Researcher: The surface this binder covers is a largely helical face of FliT from Alicyclobacillus, with hydrophobic side chains interspersed with polar and charged ones. The binder is a 92-residue minibinder.

The target sequence is MKENIDFQTVHQLSNMIFSALHEQRFVDVFVLLQHRSDLIDRVLQISTNNIENKDIEKAYLDTQNMIEKIKISLDKVQAHYESYLSNVNAHRAYMMSKFAL

The starting binder is MSELEKLGKKLKDLAEKLESLAPDEDSDELFEEAADTFLAFLKAAKKKGIPISKAMQKVGLHLAHRVLIQYDQRRLKKKLKKKKKDDDDDDD

Structure prediction before any mutation:
Amino acid sequence: MKENIDFQTVHQLSNMIFSALHEQRFVDVFVLLQHRSDLIDRVLQISTNNIENKDIEKAYLDTQNMIEKIKISLDKVQAHYESYLSNVNAHRAYMMSKFAL
Amino acid sequence: MSELEKLGKKLKDLAEKLESLAPDEDSDELFEEAADTFLAFLKAAKKKGIPISKAMQKVGLHLAHRVLIQYDQRRLKKKLKKKKKDDDDDDD
């Protein structure tokens, strides 16, 4: 579907990301952030002097706020992340031994 | 080999490459490839009806953090700095 390439759509995505963070839907957070990041790139590429400083500043402040909220969540799940990496490494060793040769 | 197994192996290989980099070394290309591979993995898992696990949620959170601090924060700060400088120059 076509979407508007503007900061208003960026701000809509920011609001959706804040909601996903509040609900601890972290895969959704990542997917929405990839979309928002692509959109920011496109807006900054296409728009030159028509971008208002307030829109860039709001996007920057929203980004900082997301970083703070994500950092809190990451601190809480650090032990589980290390367990995930250990499980991935164990799966890797199993898969490598299974497909050796 | 299934599509999911190929994508999972690719993610693991990318993680190993990222771990081999110096702590201060720029890893944007490798990280972007890891992010794209994770998105492809999620899409393939959705097609097969595989539910999102807690482990996938944690990977998503880590990648989201990286997107924010490595890309969005840097680009927006640079753009703000550039626009303020240009406005100041025009006032002369």
């Amino acid at each position: 579907m076509k979407e508007n390439i503007d900061f208003q759509t960026v701000h809509q995505l920011s609001n959706m990301i804040f909601s996903a963070l509040h609900e601890q839907r972290f895969v959704d957070v990542f997917v929405l952030l990839q979309h928002r990041s692509d959109l920011i790139d496109r807006v900054l590429q296409i728009s030159t002097n028509n971008i208002e400083n307030k829109d860039i500043e709001k996007a920057y402040l929203d980004t900082q706020n997301m970083i703070e909220k994500i950092k809190i969540s990451l601190d809480k799940v650090q032990a589980h992340y290390e367990s995930y990496l250990s499980n991935v490494n164990a799966h890797r060793a199993y898969m490598m031994s299974k497909f050796a040769l | 080999m299934s599509e999911l197994e190929k994508l999972g192996k690719k993610l693991k290989d990318l993680a190993e490459k990222l771990e081999s980099l110096a702590p201060d070394e720029d890893s944007d290309e490798l990280f972007e490839e890891a992010a794209d591979t994770f998105l492809a993995f999620l899409k393939a898992a959705k097609k097969k009806g595989i539910p999102i696990s807690k482990a996938m949620q944690k990977v998503g959170l880590h990648l989201a953090h990286r997107v924010l601090i490595q890309y969005d924060q840097r680009r927006l700060k640079k753009k703000l700095k550039k626009k303020k400088k240009d406005d100041d120059d025009d006032d002369d």

How do they fit together?

Modeller: The binder's third helix runs along the target from Phe26 and Phe30, past Arg36 and Ser37, to Ile56 and Tyr60, while its second helix helps cover Val27 and Phe30. All structures and binding changes here are computed predictions, not measurements. Each mutant is compared with the parent, the best design so far.

Researcher: What happens with E16D and G60L, in the binder's first and third helices?

Modeller: Predicted binding is much weaker, with no reliable placement of the binder. Glu16 has no lasting target contact, whereas Gly60 lies just against the target's Phe26 and Phe30. Leucine may crowd those rings, though the two substitutions are not separated.

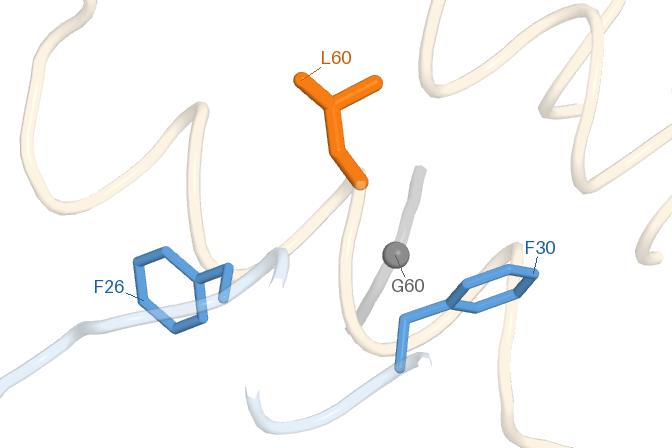
G60L near Phe26 and Phe30, with the old side chain gray, the new one orange and target residues blue. Throughout, dashed lines are the polar contacts of just the one model drawn; only those that persist from model to model count as bonds in the text.

Researcher: What about K12S in the first helix, with P23D and D24G in a loop?

Modeller: Predicted affinity is essentially unchanged. None of the original residues holds a steady contact. The binder shifts and Ser12 hydrogen-bonds to the target's Asn89, without evident benefit, while the loop positions remain unengaged.

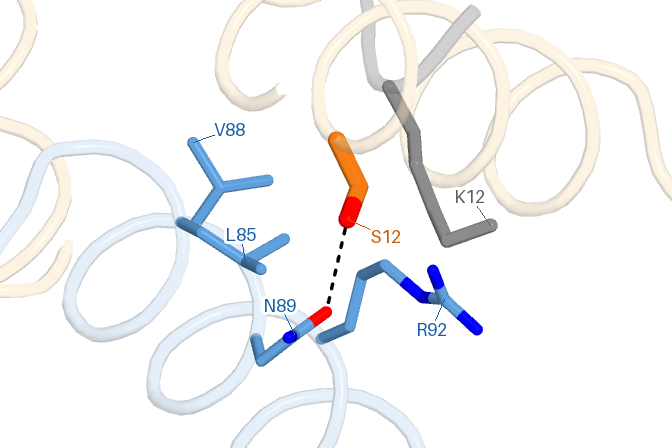
K12S with target residues Leu85, Val88, Asn89 and Arg92.

Researcher: And D72W, in the third helix?

Modeller: It is predicted to impair binding. Asp72 forms a salt bridge with the target's Arg36 and a hydrogen bond with Ser37. Tryptophan is bulky and uncharged, so it probably suits this polar spot poorly, although the mutant's placement is too uncertain to describe.

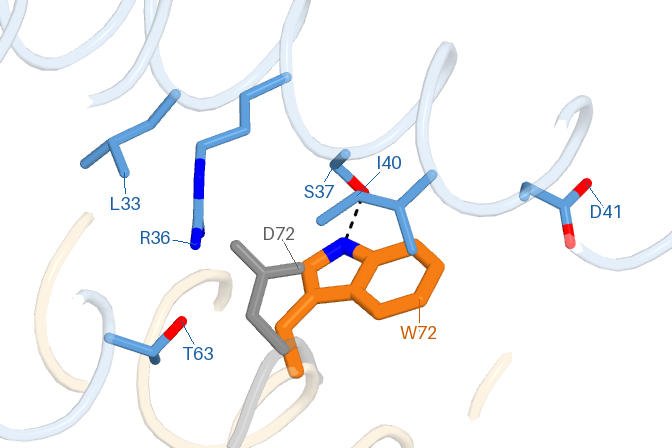
D72W with target residues including Arg36, Ser37 and Ile40.

Researcher: How does I69K fare, in the same helix?

Modeller: Predicted affinity rises, and this mutant becomes the parent. Lysine rests against the target's Ile67 as isoleucine does, presumably through its aliphatic stem. Elsewhere, the binder's Arg75 gains a hydrogen bond to the Ser37 backbone, and Leu76 reaches the target's Phe7. The helix may seat better, but the contact at position 69 alone does not explain the gain.

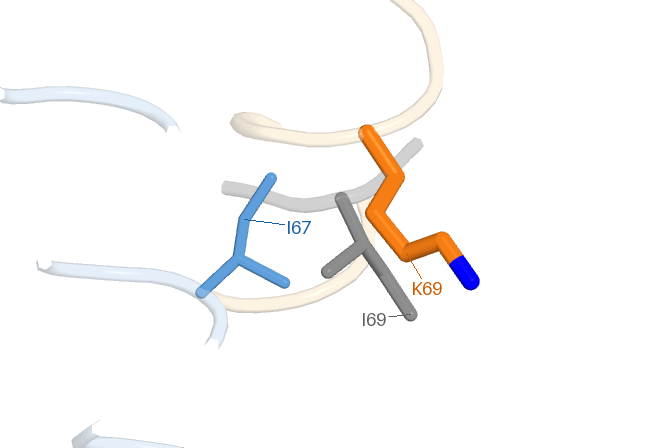
I69K beside the target's Ile67.

Researcher: What do K54P and K83M do, toward opposite ends of that helix?

Modeller: The pair is favored by the calculation and is carried forward. Lys54 touches and hydrogen-bonds to the target's His80, whereas proline lies against Tyr81. Lys83 hydrogen-bonds to the Ile51 backbone and contacts Asn53 and Ile56; methionine makes nonpolar contact with Ile51 and stays beside Asn53. The binder's Gln73 loses Ile67. Proline often suits a helix start, and methionine a greasy neighbor, but either could account for the gain.

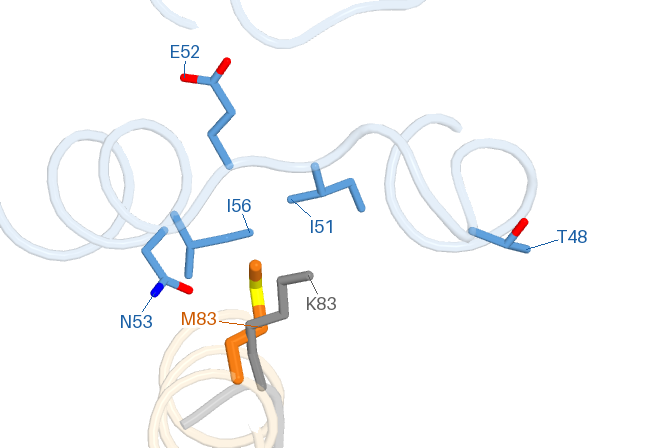
K83M with target residues including Ile51, Asn53 and Ile56.

Researcher: What about L61M with K79L, both in the third helix?

Modeller: Predicted binding is weaker. Leu61 sits among the target's Phe26, Ile70, Ser73 and Leu74, and methionine trades Ser73 for Val29. Leu79 keeps the lysine's contacts with Leu44 and Ile56. The binder's Gln73 regains Ile67, but Ala35, Asp72 and Met83 lose Phe30, Ile40 and Ile51, respectively. The fit may loosen along the interface, through either substitution.

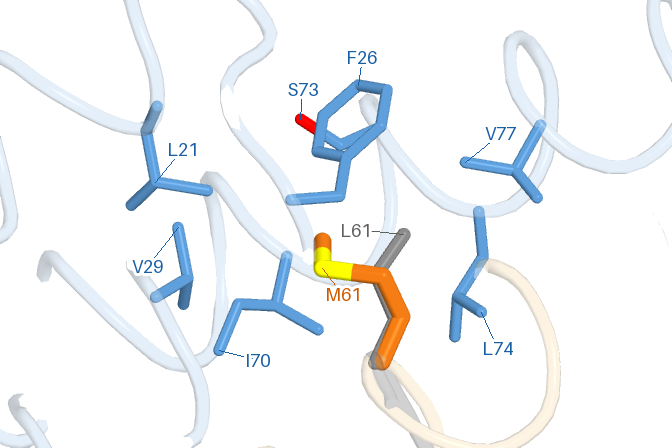
L61M with target residues including Phe26, Val29, Ile70 and Leu74.

Researcher: And L61F, L63T and D72N together?

Modeller: Predicted affinity falls sharply. Phe61 extends to the target's Phe30 and Val77, and the binder shifts. Thr63 loses the leucine's hold on Phe30, as do the binder's Ala35 and Leu39, though Leu42 gains it. Asn72 keeps the hydrogen bond to Ser37 but lacks the charge for a salt bridge with Arg36. Any of these changes could contribute.

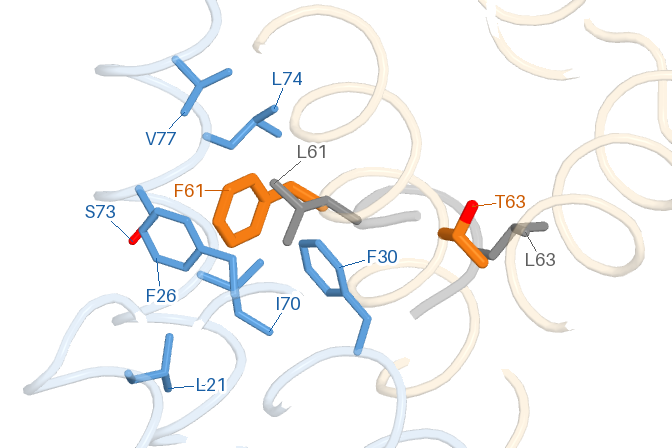
L61F and L63T with target residues including Phe26, Phe30, Ile70 and Val77.

Researcher: How does L61H do when paired with Q73Y?

Modeller: The calculation strongly disfavors it. His61 keeps the leucine's neighbors and hydrogen-bonds to the target's Ser73. Tyr73, replacing a glutamine that only grazes the target, hydrogen-bonds to Tyr60 and contacts Gln64 and Ile67. Yet the binder's Ile52, Ala64 and His65 lose Val27, Phe30 and Ile70, respectively. The new hydrogen bonds may not repay those losses or the cost of a polar ring in a mostly hydrophobic pocket.

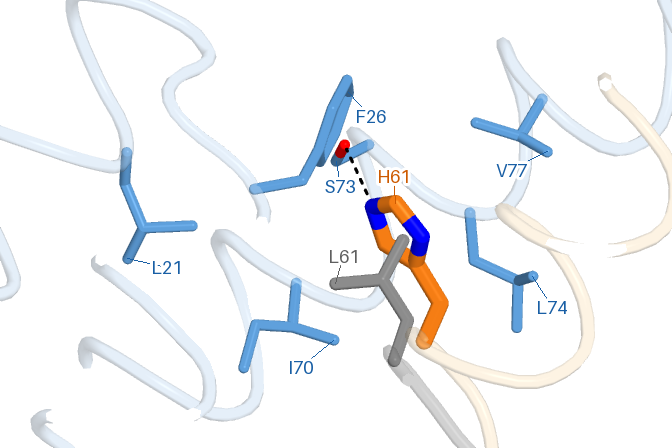
L61H with target residues including Phe26, Ile70, Ser73 and Leu74.

Researcher: What about Y71Q, Q73P and R75M, clustered in the third helix?

Modeller: They are predicted to impair binding severely. Gln71 gains a hydrogen bond to the target's Ser37, which tyrosine only brushes, and Pro73 touches Thr63. Met75 stays beside Asp41 but gives up the arginine's salt bridge to it and its hydrogen bonds to Ser37. That loss is a plausible cause, as is a proline in mid-helix, where it cannot donate a backbone hydrogen bond.

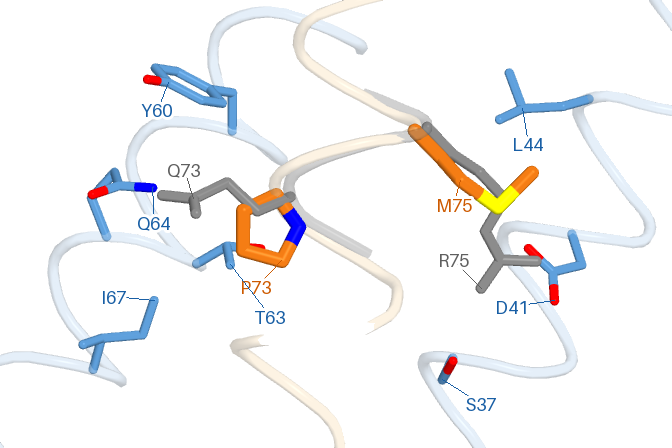
R75M and Q73P with target residues including Ser37, Asp41 and Thr63.

Researcher: And L39M in the second helix, with G60A and H65Y in the third?

Modeller: This combination is predicted to improve binding and becomes the parent. Met39 keeps the target's Phe30 and adds Val31. Ala60 sets a methyl group against Phe26 and Val27, where glycine offers almost nothing. Tyr65 spans Ile67, Ile70 and Lys71, whereas histidine rests only on Ile70. The binder's Val67 also engages Phe30 and Leu33. Fuller hydrophobic coverage probably helps, though the credit cannot be divided.

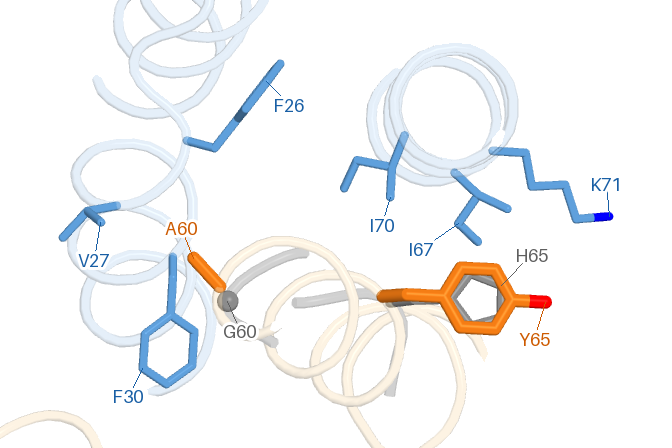
H65Y and G60A with target residues Phe26, Val27, Phe30, Ile67, Ile70 and Lys71.

Researcher: What does A60L do alone?

Modeller: Predicted affinity drops steeply. Leucine keeps the target's Phe26 and Val27 and adds Phe30, but the binder's Ala64 and Val67 lose Phe30, and Tyr65 loses Ile70. A new contact between Gln73 and the target's Tyr60 does not compensate. Leucine seems to wedge the helix away, which also fits the earlier mutant containing G60L.

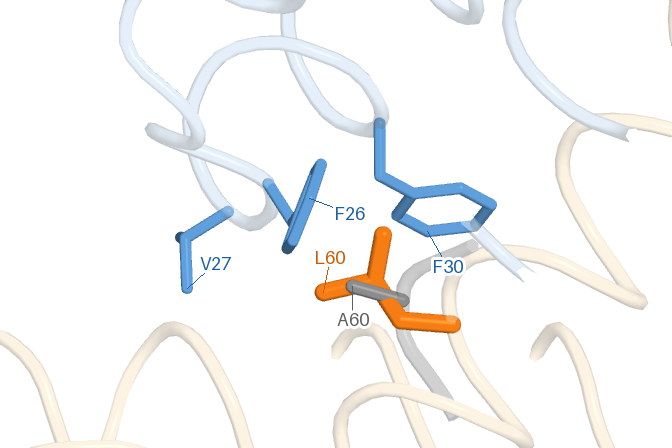
A60L with the target's Phe26, Val27 and Phe30.

Researcher: How about H62F with D72A?

Modeller: Binding is predicted to be far weaker. His62 rests on the target's Leu74, which phenylalanine hardly reaches. Ala72 gives up both the Arg36 salt bridge and the Ser37 hydrogen bond. The binder shifts, gaining contacts elsewhere but losing the hydrogen bond from its Lys58 to Gln78. The result fits a need for Asp72, although H62F may contribute.

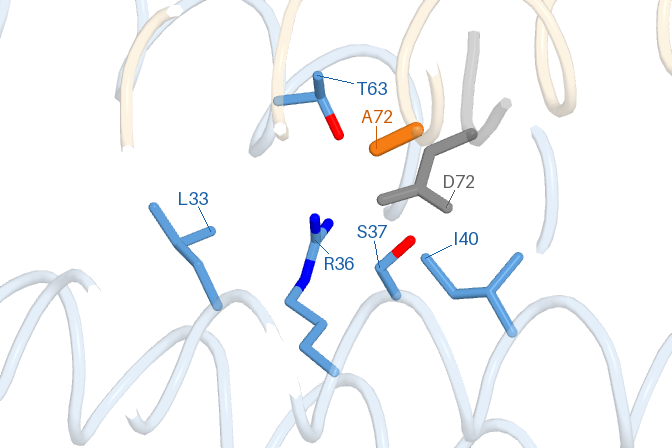
D72A with target residues including Arg36, Ser37 and Thr63.

Researcher: And A60L combined with L76M?

Modeller: This mutant is heavily disfavored by the calculation. Met76 keeps the leucine's contacts with the target's Ile40, Ala59 and Tyr60 and adds Thr63. The binder's Leu60 again meets Phe30, with the same losses at Ala64, Tyr65 and Val67. A60L alone is enough for a large predicted drop, so this says little about methionine beyond its failure to rescue it.

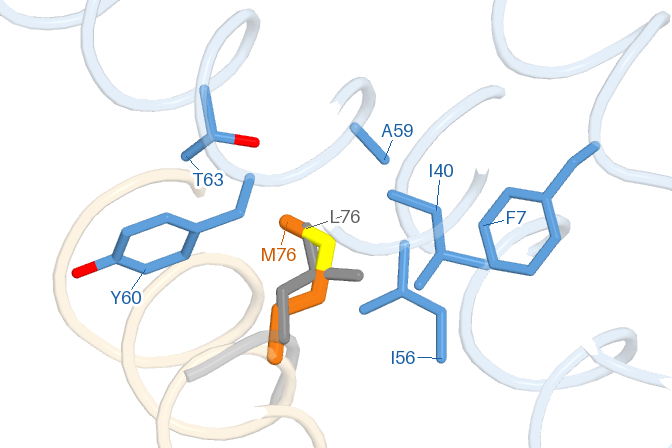
L76M with target residues including Ile40, Ala59, Tyr60 and Thr63.

Researcher: What about A35S, in the second helix?

Modeller: Predicted binding stays about level, so the parent is retained. Alanine only skims the target's Phe30 and Gln34, while serine hydrogen-bonds to Gln34. Such a bond may simply replace one to water.

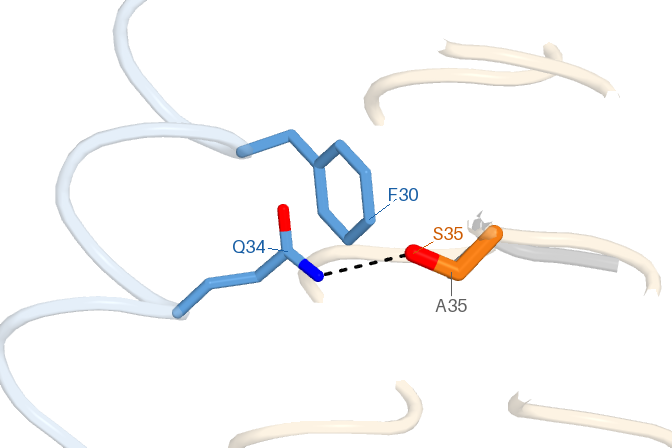
A35S with the target's Phe30 and Gln34.

Researcher: And L63K, in the third helix?

Modeller: Predicted affinity falls a long way, and no dependable binding arrangement emerges. Leu63 lies against the target's Phe30. Lysine probably brings a charge where hydrophobic cover is needed, consistent with threonine losing that contact earlier.

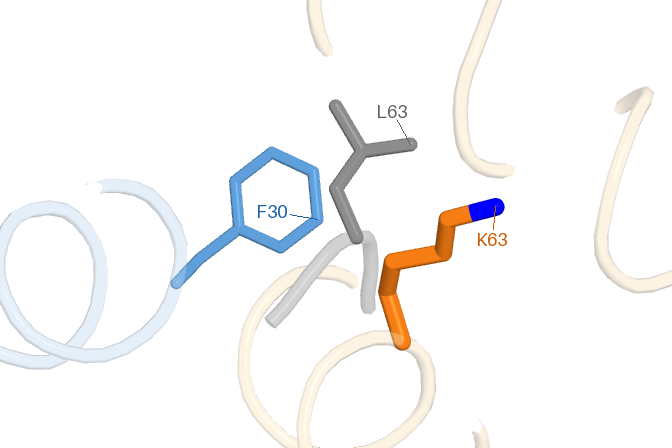
L63K beside the target's Phe30.

Researcher: What do K82R and K84R do, near the binder's tail?

Modeller: The calculation shows no real preference, and the parent stays. Neither lysine nor arginine at position 82 holds a steady contact. Lys84 forms a salt bridge with the target's Glu57, which arginine only grazes, while the binder's Pro54 gains His80. That peripheral salt bridge appears to matter little.

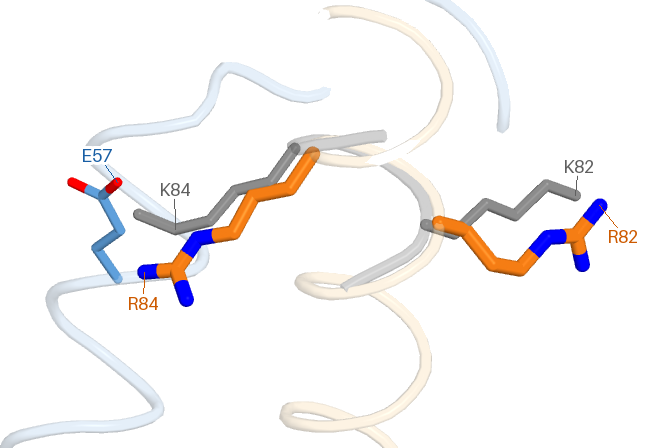
K84R and K82R with the target's Glu57.

Researcher: Which design comes out best overall?

Modeller: It carries L39M, K54P, G60A, H65Y, I69K and K83M. Its predicted binding is far stronger than the starting binder's, and its interface is modelled with confidence.

Its sequence is MSELEKLGKKLKDLAEKLESLAPDEDSDELFEEAADTFMAFLKAAKKKGIPISPAMQKVALHLAYRVLKQYDQRRLKKKLKKMKKDDDDDDD

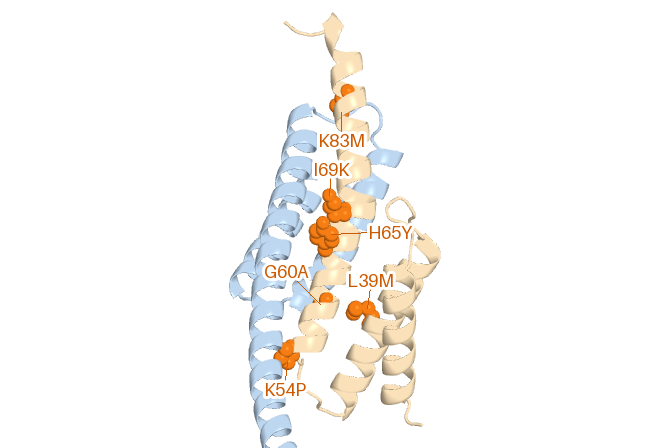
The whole final complex, with the target pale blue, the binder pale orange and side chains that differ from the start as orange spheres.

Researcher: What does this target want from a binder?

Modeller: The predictions favor close hydrophobic cover of the target's Phe26, Val27 and Phe30, supplied by the binder's Phe38, Met39, Leu42, Ala60, Leu63, Ala64 and Val67. Position 60 should stay small and position 63 hydrophobic. Leucine is the best-supported choice at 61, though its replacements all come with other substitutions. The binder's Tyr65, Leu68 and Lys69 cover the target's Ile67 region, with lysine preferred over isoleucine at 69.

In the middle, the predictions favor matched charges: the binder's Asp72 against Arg36 and its Arg75 against Asp41, both hydrogen-bonding to Ser37. Farther along, the binder's Leu76, Leu80 and Met83 give nonpolar cover to the stretch around Ile40, Ile51, Ile56 and Tyr60.

They argue against bulk at position 60, a positive charge at 63 and tryptophan at 72, and less conclusively against neutralizing Asp72 or Arg75 or placing proline in mid-helix. Extra hydrogen bonds at the rim bring no evident predicted gain.